Interviewer: The target is a phosphatase from Myxococcia, with this sequence: MDTISTNMSVQPPKTSDESLKRTLARIAFLPTLSYQMLTRVFGREWRNQVDEHVWMGALPTNANVQDLYDDGVRGVINLCEEYAGPQRAYHKRQMSQLHLPTIDFQPPSLTQVQQALAFIDTQIQQGYQTYIHCKAGRGRSATVVLCYLLNQTSMSPQEAQEHLQRIRPRVIQDLWRRDVVQSFEALQKESQT

The starting design is a 63-residue minibinder: MRRRERREVLRESRRNPYFLLFFLALLSGDPRVTVTVYPTEETRPQVREAVRAARRIVRRIRA

In silico complex, binder last:
Amino acid sequence: MDTISTNMSVQPPKTSDESLKRTLARIAFLPTLSYQMLTRVFGREWRNQVDEHVWMGALPTNANVQDLYDDGVRGVINLCEEYAGPQRAYHKRQMSQLHLPTIDFQPPSLTQVQQALAFIDTQIQQGYQTYIHCKAGRGRSATVVLCYLLNQTSMSPQEAQEHLQRIRPRVIQDLWRRDVVQSFEALQKESQT
Amino acid sequence: MRRRERREVLRESRRNPYFLLFFLALLSGDPRVTVTVYPTEETRPQVREAVRAARRIVRRIRA
Repeated sequence: MDTISTNMSVQPPKTSDESLKRTLARIAFLPTLSYQMLTRVFGREWRNQVDEHVWMGALPTNANVQDLYDDGVRGVINLCEEYAGPQRAYHKRQMSQLHLPTIDFQPPSLTQVQQALAFIDTQIQQGYQTYIHCKAGRGRSATVVLCYLLNQTSMSPQEAQEHLQRIRPRVIQDLWRRDVVQSFEALQKESQT
Repeated sequence: MRRRERREVLRESRRNPYFLLFFLALLSGDPRVTVTVYPTEETRPQVREAVRAARRIVRRIRA
């Protein structure tokens, strides 16, 4: 296996999954409510597609890794400090991972954003899609995706924020105001002149 | 970083899609950052070249 790594990180123990109980309760309500209203009101999808190249979301379970693989994802960007990812599941499927531990409740650094975008480029050039996640898929990963949208489109930071909130309603508001987003935008404007 | 090295980084980034990925990972110096890739037979030379170039340039920056 031609695996290239800068270092090994210690993986925290995997916590128990309580989603089954909640899933059964929600299935009982689906026939009485509109699917469209339920998905909008609850906004509980663990992952959402951002564009043709990128997905974003919460920390994936082992079963979720198969769903990502079936979506065409072969690269994962993991921003969790607390968890190095389901390494065996990625290894079995030859899925690449960029692990960028980011302190919880803090935005990623400009360097980490640049690292993430470089990784996405390697995946695009192989015809693969990339999954970008943190724990809940609301803050750290959404900030990286916002910068990705600035890089891929002509959207302003505020427009990218609004776009992300339509795709994934759980995204934290006002990510566009974060210093890292403004710094990234400034770098882009500098390179265009 | 010096002007010569900046030019070399830009040139390598254009030639090899993997270069910037490994360069930024090595330059960060953060031991917790991990890059795990699974190159195909077709991409393996690109990955190897990128790692070599990134290590060489980072070593010079830090010398």

How does it sit?

Designer: Every structure and effect on binding here is a computer prediction, not a measurement. The binder's second helix lies against a target helix, with L20 on target A118, L21 on target F119 and T122, and L24 on target Q114 and Q115. Binder P17 and Y18 reach target Q125 and Q126.

Alongside, binder T34 and T36 pair backbone to backbone with H99 and Q97 of a target strand. Binder Y38 rests against target H91, Q94 and M95, and the target's N-terminal stretch also meets the binder.

Interviewer: What does V37L do, in the loop after the binder's strand?

Designer: It is predicted to strengthen binding, and this candidate becomes the incumbent, the design that changes build on. Valine only grazes target D2, T3, I4 and S96. With leucine, the binder repositions and the residue's backbone hydrogen-bonds to those of target S5 and N7, though binder L21 leaves target T122. Since these are backbone bonds, the larger side chain may help indirectly.

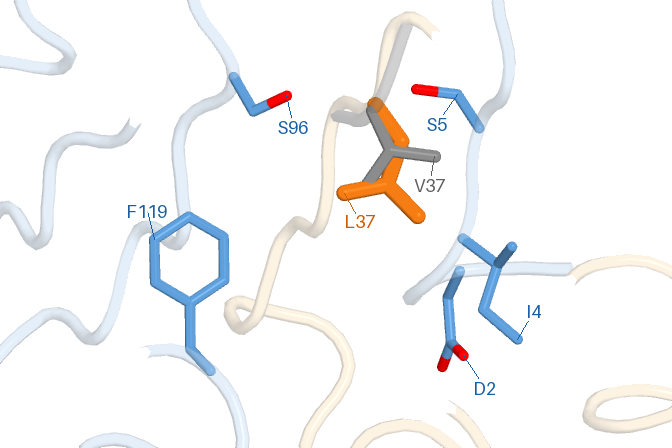
V37L, with the old side chain gray, the new one orange, and target D2, I4, S5, S96 and F119 blue. Dashes in these pictures mark polar contacts in a single prediction; the text follows the consensus of the predictions, so the two can differ.

Interviewer: And L21V, in the second helix?

Designer: Predicted binding is weaker, so leucine stays. It lies against target L98 and F119, spanning strand and helix. In an altered pose, valine meets only the target helix, at A118, F119 and T122, and binder Y18 loses its hydrogen bond to target Q126. Valine may be too short to bridge the two surfaces.

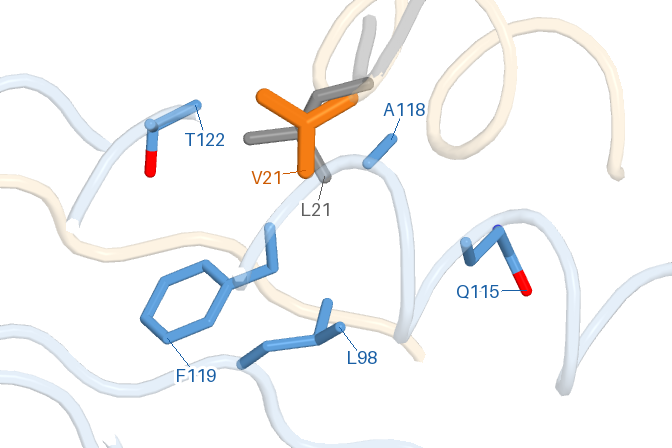
L21V beside target L98, A118, F119 and T122.

Interviewer: What about its neighbor, with L20M?

Designer: Predicted binding is about the same, and the incumbent stands. Both side chains rest on target A118, whose small nonpolar surface seems equally suited to either.

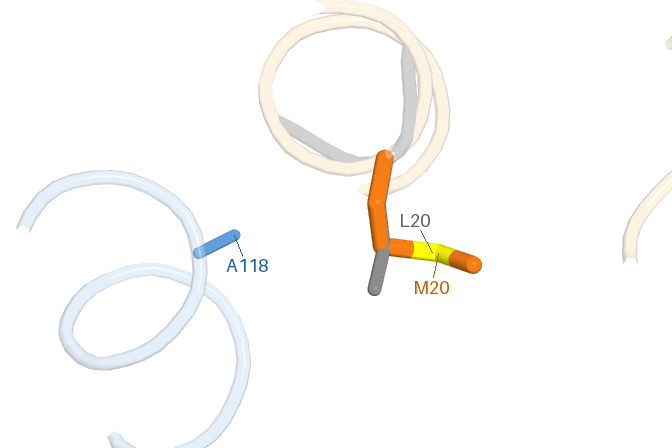
L20M at target A118, with the old binder laid onto the new pose.

Interviewer: How does the loop change Y38D fare?

Designer: It is predicted to weaken binding greatly and is dropped. Tyrosine covers target N7, H91, Q94 and M95 and hydrogen-bonds to H91. With aspartate the binder moves, touching target M1 and Q94 and making a backbone hydrogen bond to target S96. A small charged group probably cannot replace the ring's broad surface.

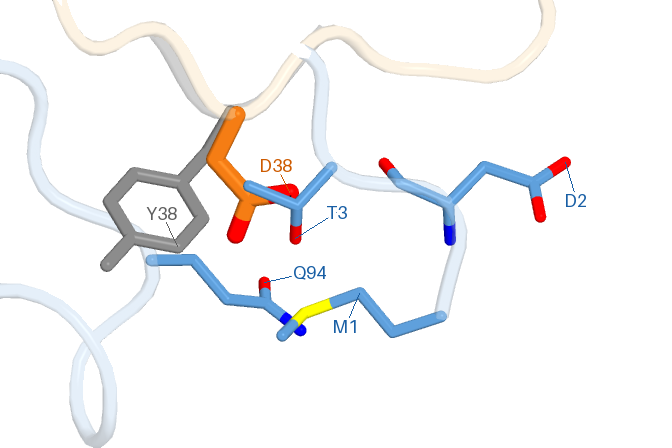
Y38D near target M1, D2, T3 and Q94, with the old binder laid onto the new pose.

Interviewer: What happens with A25V, in the second helix?

Designer: Predicted binding is stronger, so the incumbent now carries V37L and A25V. Alanine hardly reaches target Q115, whereas valine sits against it. Binder L21 adds contacts with target A118 and T122, and binder S28 gains a hydrogen bond to target Q115. The extra bulk plausibly seats the helices together more snugly.

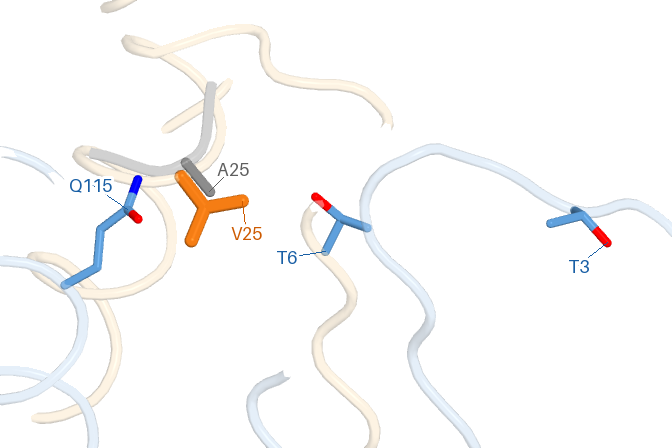
A25V with target T3, T6 and Q115.

Interviewer: And V51Q, in the third helix?

Designer: It makes little difference to predicted binding and is not kept. Valine skims target M8, while glutamine finds no lasting partner as the pose adjusts. That light touch appears dispensable.

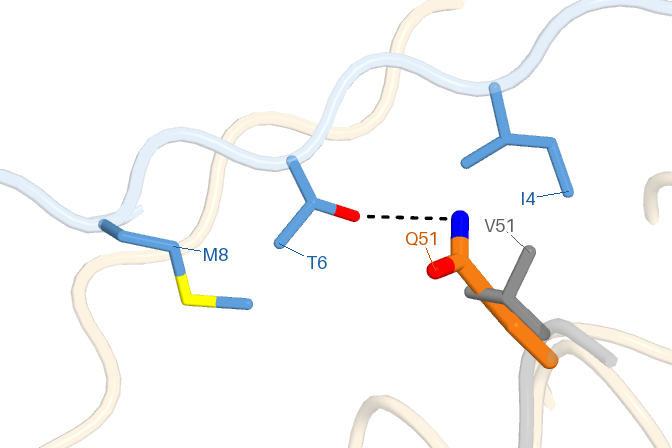
V51Q with target I4, T6 and M8.

Interviewer: What does L37V, restoring the starting residue, do?

Designer: The reversal is predicted to weaken binding, so L37 remains. In this incumbent, leucine lacks its earlier backbone bonds and only brushes target S9, S96 and F119. Valine retains just the touch on S96, and the binder resettles with its V35 against target L98. Leucine is thus favored in both backgrounds, though such faint contacts do not fully explain why.

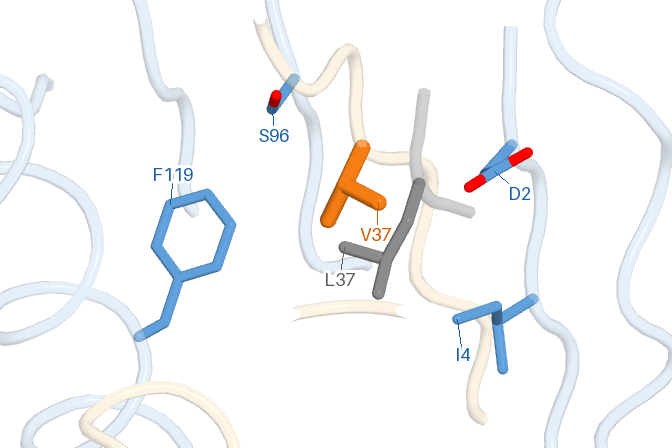
L37V with target D2, I4, S96 and F119.

Interviewer: What about V35P, within the binder's strand?

Designer: Predicted binding is much weaker, and valine stays. It lightly contacts target N7, M8, Q97 and L98, whereas proline, in a displaced pose, grazes target H99, L100 and Q115. Proline lacks a backbone amide hydrogen and restricts the chain's shape, so it probably distorts the strand between binder T34 and T36, which pair with the target.

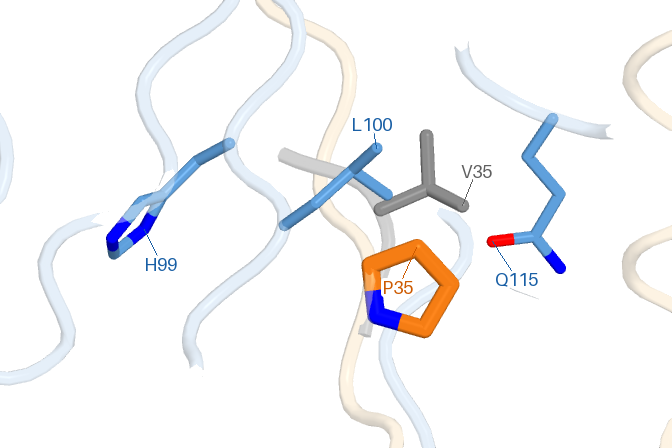
V35P near target H99, L100 and Q115, with the old binder laid onto the new pose.

Interviewer: How does F22M, in the second helix, compare?

Designer: Predicted binding holds level, leaving the incumbent in place. Although F22 meets target I4 in the starting design, neither it nor methionine has a consistent target partner now.

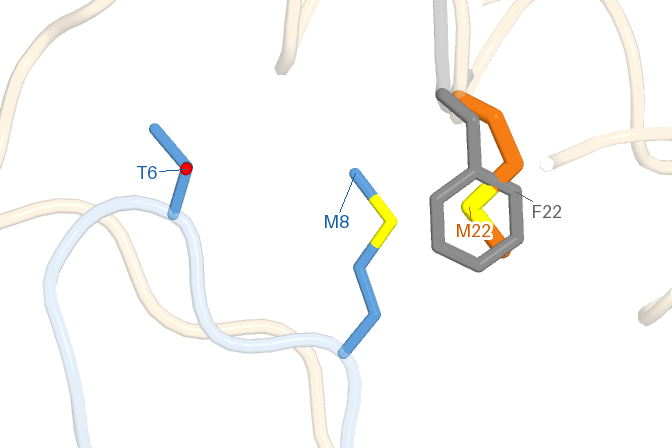
F22M with target T6 and M8.

Interviewer: And the loop change L37Q?

Designer: This candidate has weaker predicted binding and is set aside. Glutamine brushes target S96 and F119 much as leucine does, losing only the faint touch on target S9. The contacts say little, but a polar amide may suit the neighborhood of F119's ring less well.

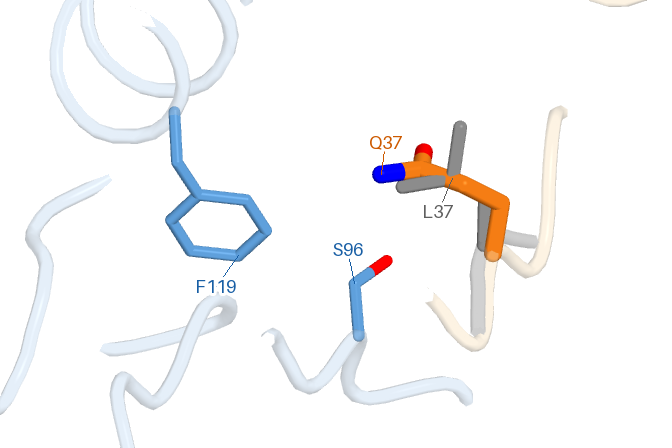
L37Q beside target S96 and F119.

Interviewer: What does L37R do there?

Designer: It is predicted to weaken binding sharply, so leucine is retained. In place of leucine's light touches, arginine presses against target Q94, M95 and S96, with a hydrogen bond to Q94 and a backbone one to S96. But the binder moves, and its Y38 loses target Q94, M95 and the hydrogen bond to H91. Arginine seems to gain its contacts by displacing a more valuable ring.

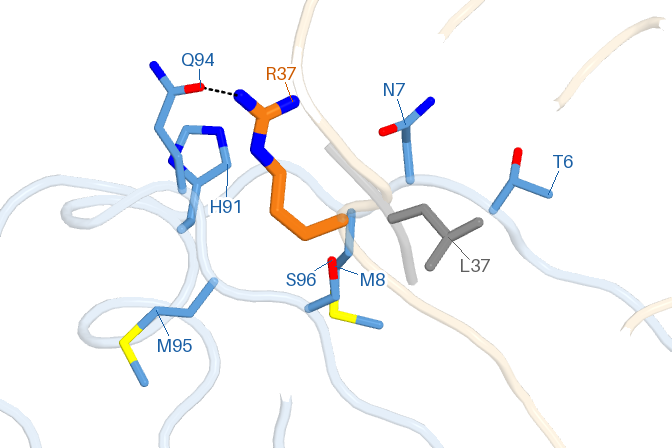
L37R with target H91, Q94, M95 and S96.

Interviewer: Back in the second helix, what about L21Y?

Designer: Predicted binding is far weaker, and the change is discarded. Tyrosine meets the same target residues as leucine: L98, A118, F119 and T122. Binder Y18 and V35 gain contact with target Q126 and L98 respectively, but binder L24 no longer nestles against target Q115. The bulky, hydroxyl-bearing ring may fit this largely nonpolar site poorly and unsettle the helix.

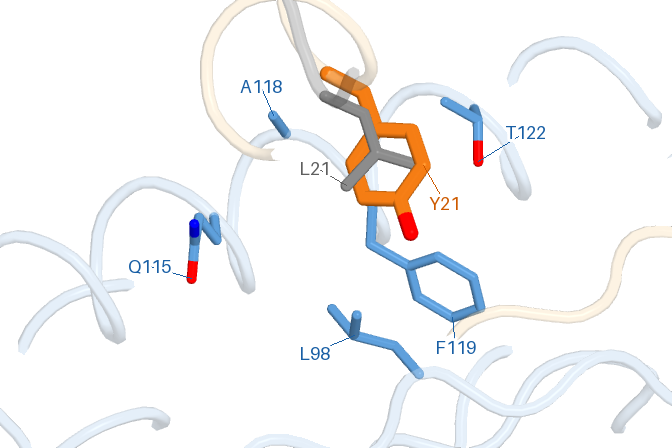
L21Y among target L98, Q115, A118, F119 and T122.

Interviewer: And V25L, a turn along that helix?

Designer: Predicted binding is essentially unchanged, so valine stays. Both residues lie against target Q115. Binder S28 loses its hydrogen bond to Q115, while binder V35 gains contact with target L98 and F119. These effects may offset each other, or that bond may matter little.

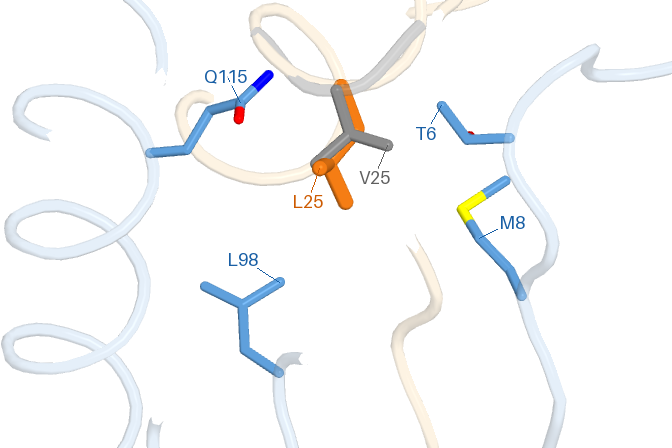
V25L with target T6, M8, L98 and Q115.

Interviewer: What comes of E41Q, in the loop before the third helix?

Designer: There is no clear change in predicted binding, and the incumbent stands. Glutamate only just reaches target P13, and glutamine makes no stable contact, so the charge seems unimportant.

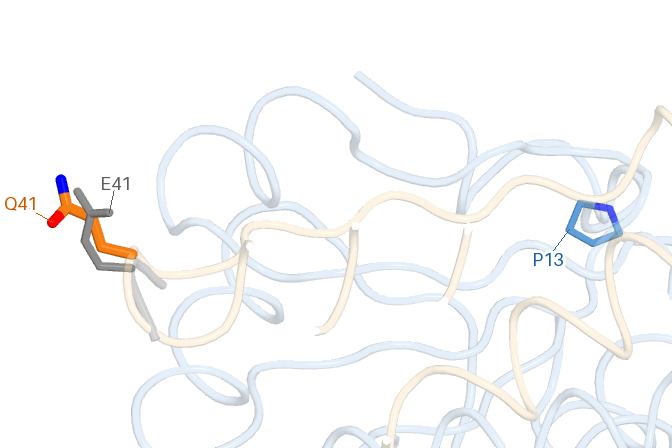
E41Q near target P13.

Interviewer: How does Y38F fare?

Designer: Predicted binding is comparable, and tyrosine is kept. In an adjusted pose, phenylalanine still covers target H91, Q94 and M95. It gives up target Q11 and the hydrogen bond to H91, and adds a backbone hydrogen bond to target S96. Taken with Y38D, this suggests that the ring matters more than its hydroxyl.

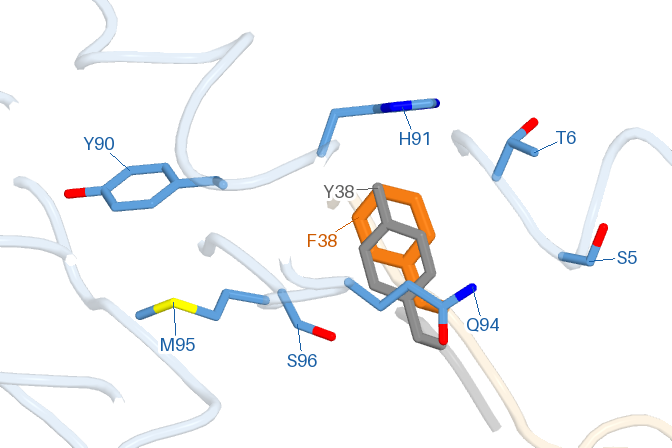
Y38F beside target H91, Q94, M95 and S96.

Interviewer: What about E41D?

Designer: It leaves predicted binding about where it is and is not adopted. Aspartate keeps the charge but loses the slight touch on target P13, again suggesting a peripheral position.

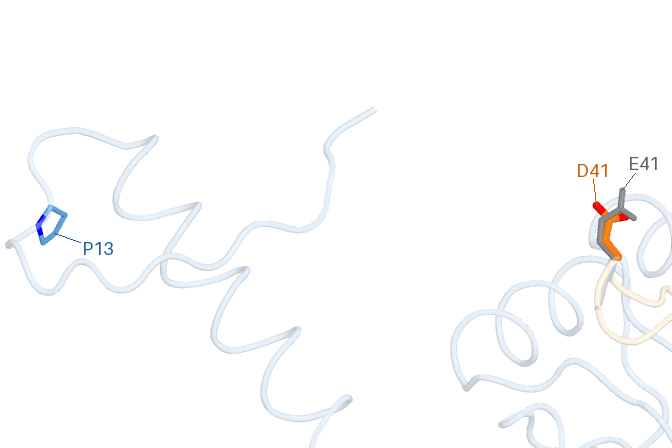
E41D near target P13.

Interviewer: And V51F, in the third helix?

Designer: Predicted binding is similar, so valine remains. The binder sits differently, and the larger ring replaces valine's glancing contact with target M8 with nothing persistent. Extra nonpolar surface seems to find no partner here.

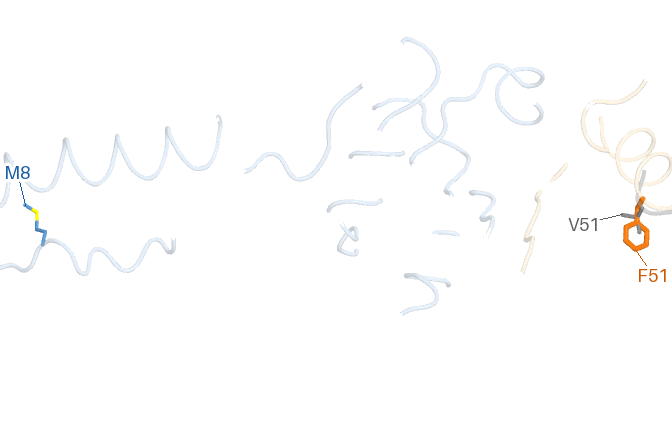
V51F near target M8.

Interviewer: What does R48W do in the same helix?

Designer: It has no appreciable effect on predicted binding and is not carried forward. Neither arginine nor tryptophan engages the target consistently, which probably explains why such different chemistry is tolerated.

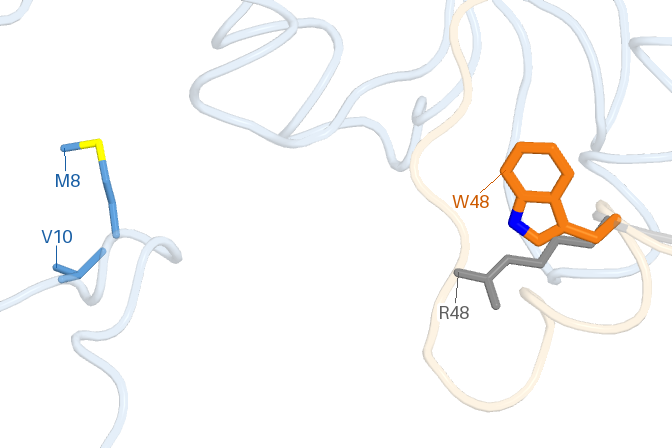
R48W with target M8 and V10.

Interviewer: Which design comes out best overall?

Designer: The incumbent with V37L and A25V, which has a confidently modelled interface and much stronger predicted binding than the start. Its sequence is: MRRRERREVLRESRRNPYFLLFFLVLLSGDPRVTVTLYPTEETRPQVREAVRAARRIVRRIRA

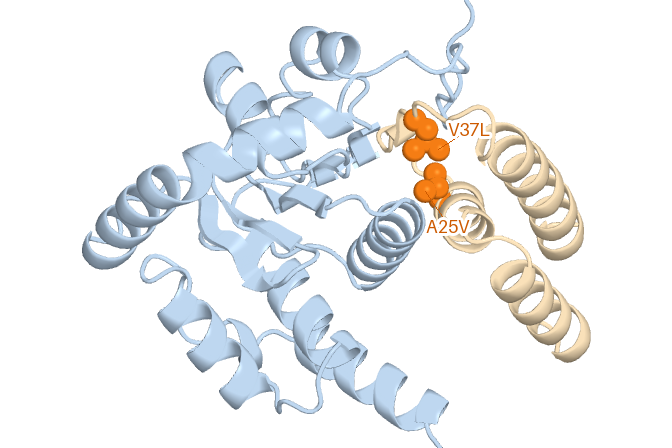
The final complex, with the target pale blue, the binder pale orange, and the changed side chains V25 and L37 as orange spheres.

Interviewer: So what does this target want from a binder?

Designer: The predictions favor a nonpolar helix face against the target helix from Q114 to Q126, beside a strand whose T34 and T36 pair with target H99 and Q97. On that face, flanked by binder L20 and L24, position 21 does best with leucine, spanning target L98, A118, F119 and T122. Binder position 25 prefers valine or leucine to alanine against target Q115. After the strand, the predictions favor leucine at binder position 37 and an aromatic ring at 38, lying on target H91, Q94 and M95.

They disfavor valine or tyrosine at binder position 21, proline at 35, valine, glutamine or especially arginine at 37, and aspartate at 38. The changes at binder positions 22, 41, 48 and 51, which have little contact with the target, offer no predicted gain.